Engineer: The target is a bacterial Stage 0 sporulation protein A homolog.

Target sequence: MIDIYYVEDDENIARIVKEYLEQRSCRVSVFHTIAAAQKAFEGHVPAAALVDWNMPDGRGDSLCRWIRSRWKELPLIFLTVRGDSRDIVSGFENGADDYVVKPFELEVLYSRVRALLRRAGNVPEQYLSCDSVRLDQNRMMVFCGEEEITLSQSEYQLLLLLIRNKGKTVTRERILQQLWDSNGSYVNDNTLTVTMKRLREKLHNPSCIKTIRSFGYRMEDTL

Starting minibinder: SRREIERAIQAFADEMIRMYREEGIDNIPRDTLLALARSYGLSPPDAYYGLMIYKIELRRLQQ

Analyst: Every structure and every effect on binding here is a computational prediction, not a measurement.

Engineer: Does the replacement I53V, in the binder's third helix, hurt or help binding?

Analyst: Neither, by prediction. The smaller valine rests against target P103 just as isoleucine does. The starting design remains the current lead.

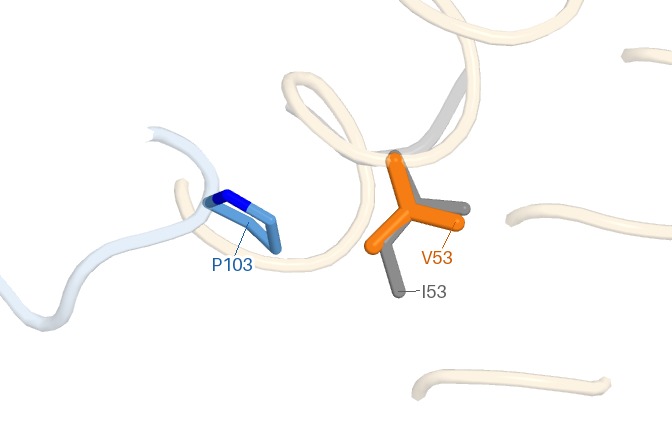
I53V beside target P103, with the old side chain gray, the new one orange and target residues blue. In every panel, a dashed line is a polar contact in that particular model; a bond that most other predictions lack is treated as absent in the text.

Engineer: How would R30F, in the second helix, change engagement with the target?

Analyst: It greatly strengthens predicted engagement and becomes the current lead. Arginine lies against target R15, positive beside positive. Phenylalanine packs against target N12, R15 and I16, probably relieving repulsion while burying more surface. The backbone of binder I28 also gains a hydrogen bond to target N12.

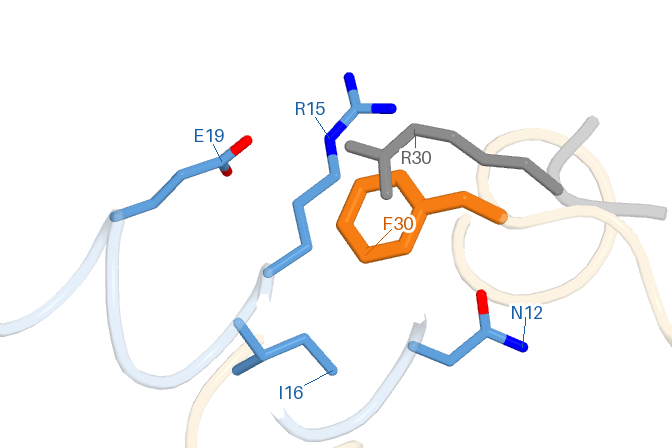
R30F with target N12, R15, I16 and E19.

Engineer: Is the P45Y design a poorer or better binder than the current lead?

Analyst: Poorer, as modelled. This third-helix proline touches target Y20, and tyrosine reaches target L106 too. The contacts don't explain the decline.

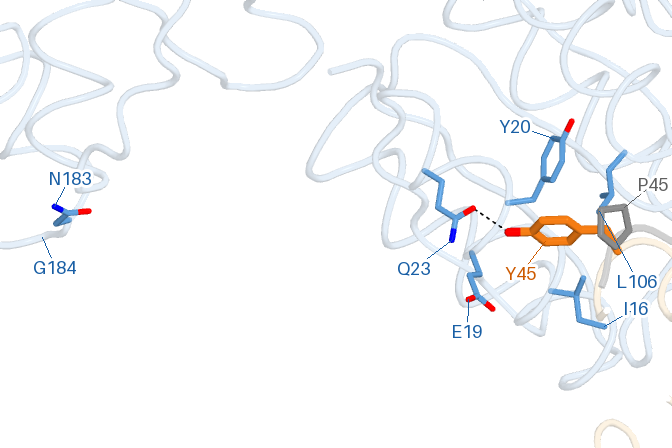
P45Y amid target residues including Y20 and L106.

Engineer: What does F30Q/R59W do to affinity?

Analyst: It sharply lowers predicted affinity. Glutamine hydrogen-bonds to target R15 but gives up the ring's packing against N12 and I16. Binder R59 only grazes target N54, and tryptophan finds no stable contact. Either replacement could be responsible.

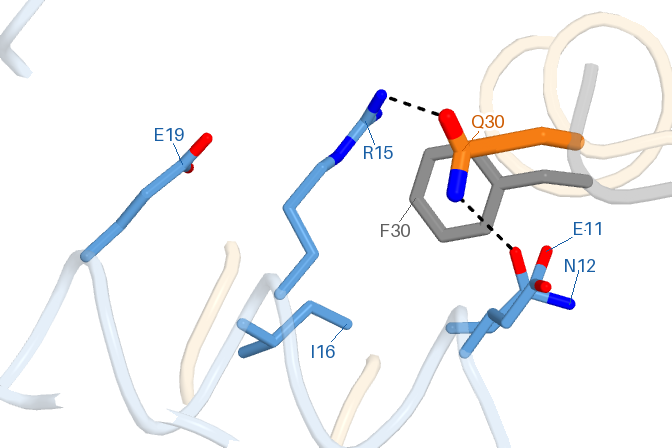
F30Q with target E11, N12, R15, I16 and E19.

Engineer: Does L33R/M52L compromise or improve binding?

Analyst: It severely compromises predicted binding. In the current lead, binder L33 meets target N12, and binder M52 lies along target K102, P103 and F104. The variant cannot be placed reliably, so its contacts are unknown.

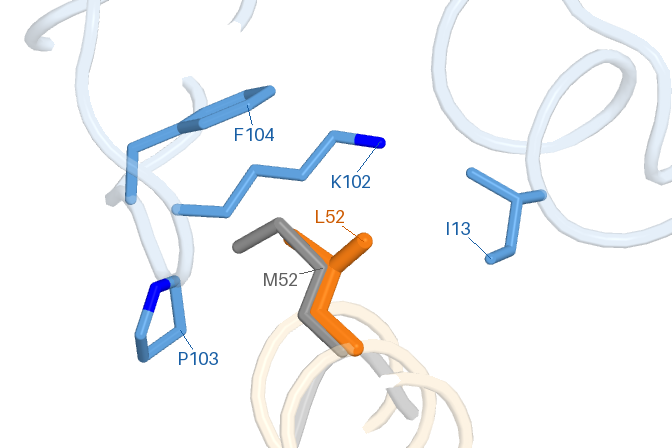
M52L with target I13, K102, P103 and F104.

Engineer: Does L33K alone hurt or help?

Analyst: It is predicted to hurt badly, leaving no dependable pose. Leucine's packing against target N12 suggests that this second-helix site suits a nonpolar side chain better than a positive charge.

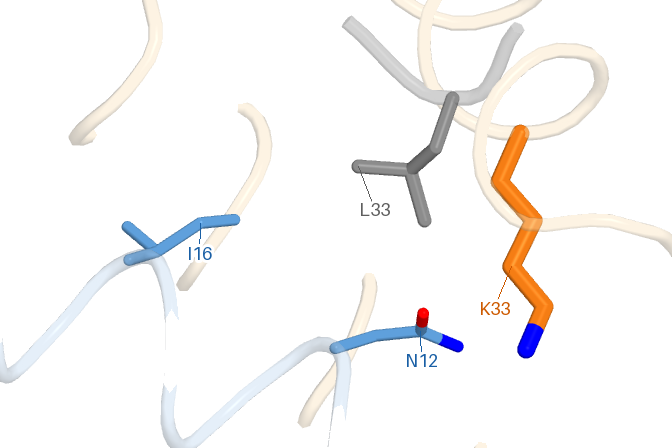
L33K with target N12 and I16.

Engineer: How would S43Y/Y48D change engagement?

Analyst: It greatly weakens modelled engagement, and the pose becomes uncertain. Binder S43, in a loop, only brushes target G184, whereas binder Y48 sits against target I16, V17, F104 and L106. Aspartate plausibly suits that hydrophobic patch poorly, though its effect isn't isolated.

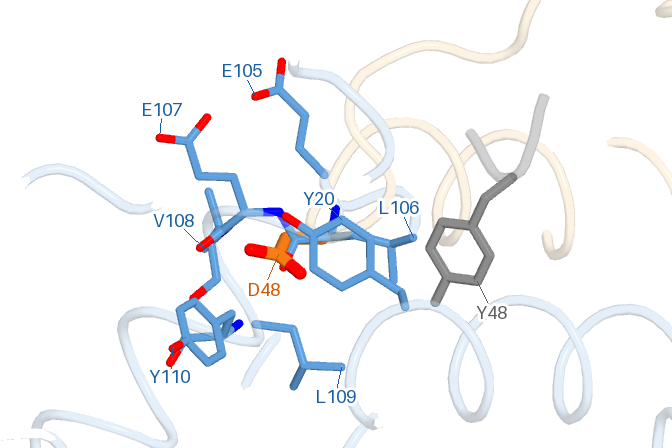
Y48D, laid onto the earlier design's pose, with target residues including Y20, E105 and L106.

Engineer: Is F30M a poorer or better binder than the current lead?

Analyst: Far poorer, by prediction. Methionine touches the same target N12, R15 and I16, so the contacts alone give no reason. Perhaps a flat, rigid ring fits there better than a flexible chain.

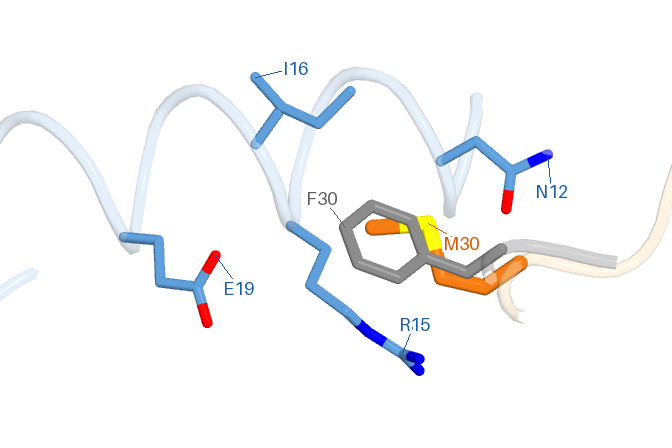
F30M with target N12, R15, I16 and E19.

Engineer: What does R2M/I56A do to affinity?

Analyst: Expected affinity falls steeply. Binder R2, in the first helix, loses its salt bridge to target E105, and shortening binder I56 removes packing against target K102. Neither new side chain keeps a lasting contact, and both losses may matter.

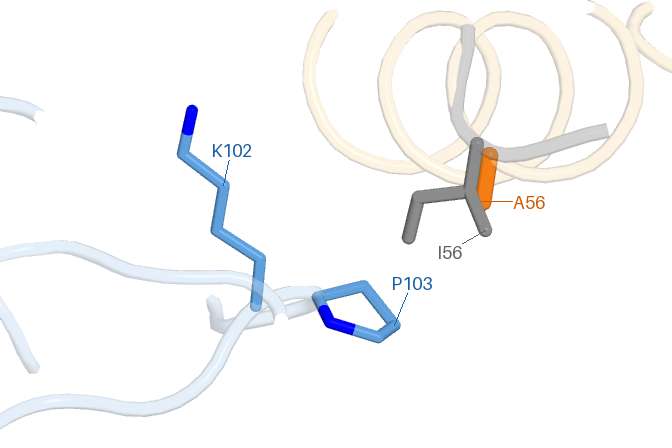
I56A with target K102 and P103.

Engineer: Does F30D/S43H compromise or improve binding?

Analyst: It heavily compromises computed binding, with no trustworthy pose. Binder S43 hardly reaches target G184, so trading the ring against target N12, R15 and I16 for a short, charged group seems the likelier cause, though histidine may contribute.

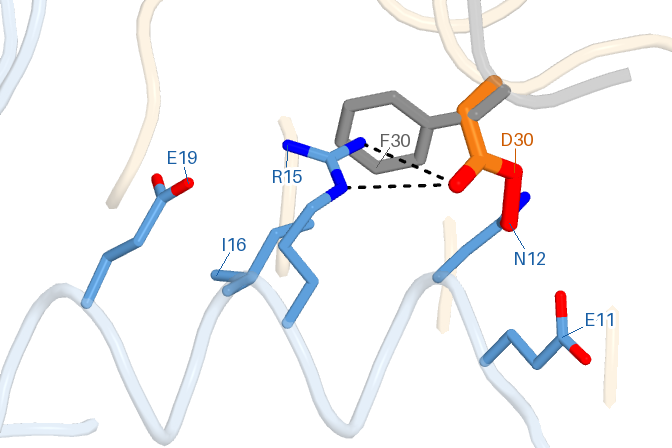
F30D with target E11, N12, R15, I16 and E19.

Engineer: Does F30R/P45N hurt or help?

Analyst: It hurts predicted binding greatly, and the binder's placement is unresolved. It removes both the ring and the proline that touches target Y20. Arginine may also restore the repulsion with target R15.

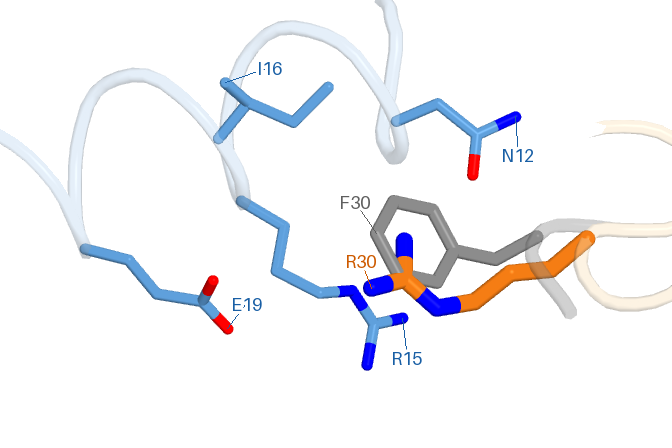
F30R with target N12, R15, I16 and E19.

Engineer: How would L51Y/M52V, in the third helix, change engagement?

Analyst: It strengthens predicted engagement, and both replacements enter the current lead. Tyrosine keeps leucine's packing against target N12 and I13, extends to D10, and hydrogen-bonds to D10 and N12. Valine keeps methionine's contacts with target K102 and P103 but exchanges F104 for I13. A ring bearing a hydroxyl may suit this partly polar surface, though the gain belongs to the pair.

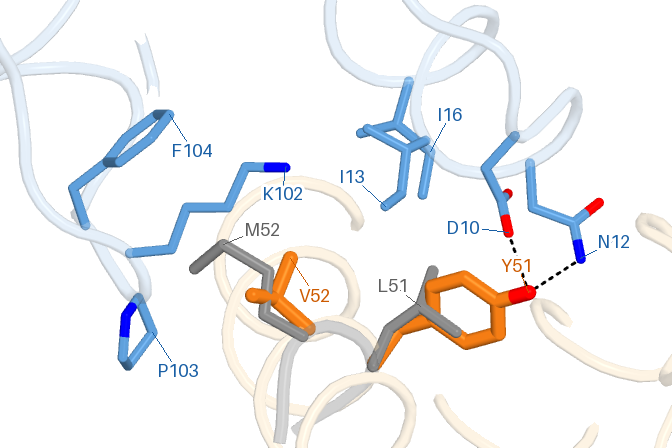
L51Y/M52V with target residues including D10, N12, I13 and P103.

Engineer: Is P44R/Y48L a poorer or better binder than that design?

Analyst: Better, as modelled, so it becomes the current lead. Binder P44 only skims target I16, while arginine forms a salt bridge with target E19. Leucine loses tyrosine's contact with target V17 but still covers I13, I16, F104 and L106. The pair may benefit from matching a charge while keeping the hydrophobic patch covered.

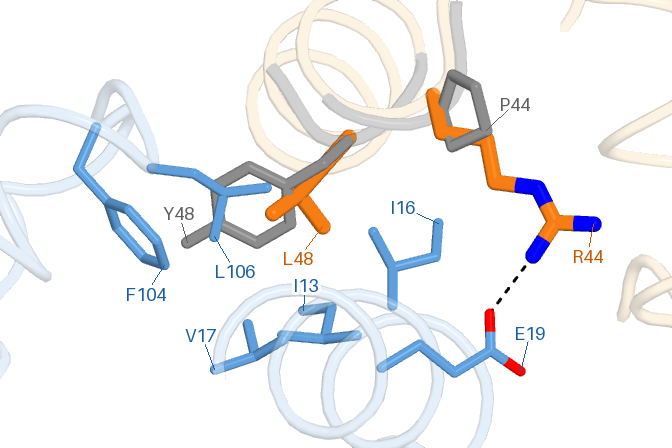
P44R/Y48L with target I13, I16, V17, E19, F104 and L106.

Engineer: What does K55N/I56Y do to affinity?

Analyst: It lowers computed affinity a great deal. Binder K55 forms a salt bridge with target D10, which the shorter, neutral asparagine scarcely reaches. Tyrosine retains isoleucine's contact with target V81 but loses K102. A new salt bridge from binder R59 to target D9 apparently cannot compensate.

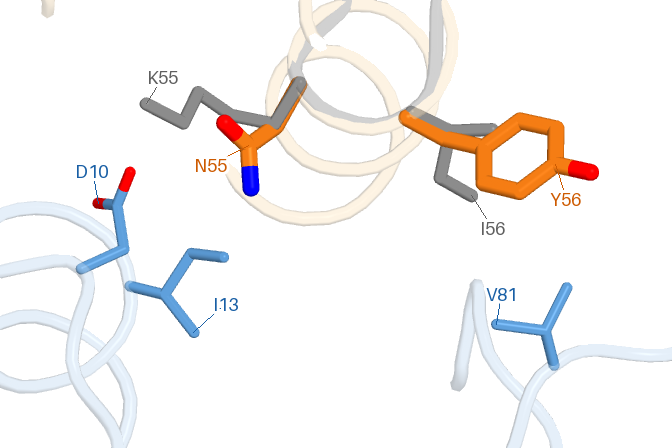
K55N/I56Y with target D10, I13 and V81, the old binder laid onto the new pose.

Engineer: Does P29T/Y49N compromise or improve binding?

Analyst: It compromises predicted binding. Proline and threonine, in a binder loop, both just brush target N12. Binder Y49 lies across target P103, F104 and E105, which asparagine meets only faintly. That lost packing is a plausible cause, though not an isolated one.

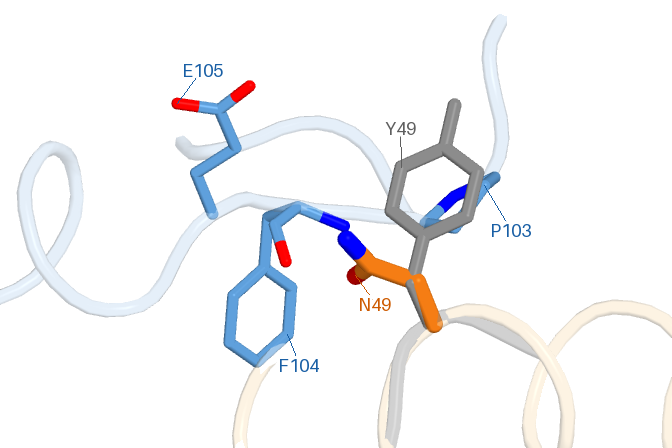
Y49N with target P103, F104 and E105, the old binder laid onto the new pose.

Engineer: Does F30W/P45I hurt or help?

Analyst: It is expected to hurt severely. Tryptophan keeps target N12 and I16 but loses R15, while isoleucine adds target Y20 to proline's contact with L106. Binder I28 and L33 lose their hold on target N12, and binder L48 leaves target F104, so the extra bulk may disturb the surrounding fit.

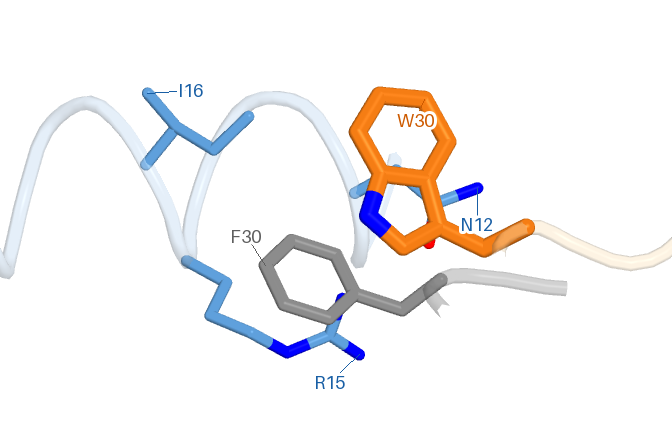
F30W with target N12, R15 and I16.

Engineer: How would Y49W/V52Y change engagement?

Analyst: It weakens modelled engagement. Tryptophan still covers target P103, F104 and E105, and the new tyrosine adds target F104 to valine's contacts. However, binder I53 loses target P103 and binder I56 shifts from target K102 to P103, suggesting that the larger side chains crowd their neighbors.

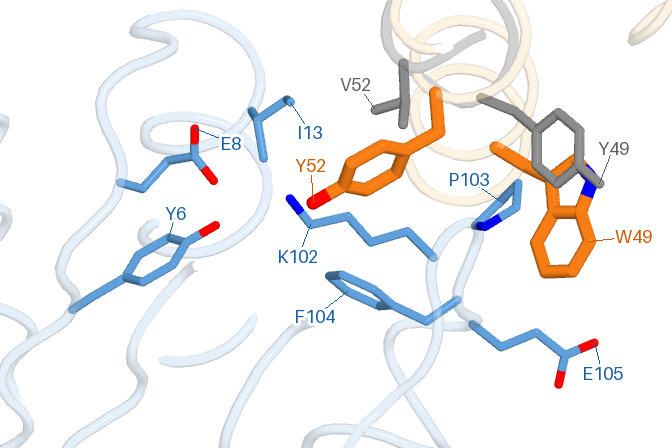
Y49W/V52Y with target residues including I13, K102, P103, F104 and E105.

Engineer: Which design ranks best overall?

Analyst: The one carrying R30F/P44R/Y48L/L51Y/M52V, which has a confidently modelled interface and is predicted to bind far better than the start.

Its sequence: SRREIERAIQAFADEMIRMYREEGIDNIPFDTLLALARSYGLSRPDALYGYVIYKIELRRLQQ

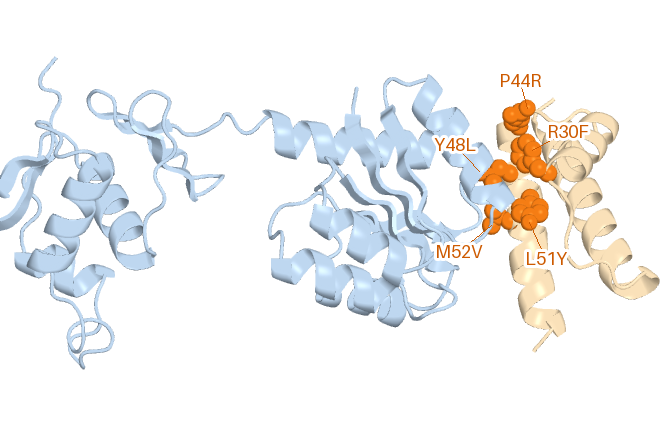
The final complex, with the target pale blue, the binder pale orange and side chains that differ from the start as orange spheres.

Engineer: What does this target want from a binder?

Analyst: The predictions most clearly favor phenylalanine at binder position 30, against target N12, R15 and I16, with nonpolar binder L33 alongside. On the third helix, they favor binder L48 and V52 over the hydrophobic surface around target I13, and binder Y49 across target P103 to E105. Binder I56 packs against target V81 and K102, while position 53 accepts isoleucine or valine.

Around that core, they favor matched polar partners: binder R44 with target E19, binder K55 with target D10, and binder Y51 hydrogen-bonding to target D10 and N12. Apart from positions 30, 33 and 53, these preferences rest on paired replacements and are less certain.

In the binder, the predictions argue against arginine or methionine at 30, lysine at 33 and tyrosine at 45. More tentatively, they disfavor aspartate at 48, shorter side chains at 49, 55 or 56, and enlarging 49 and 52 together.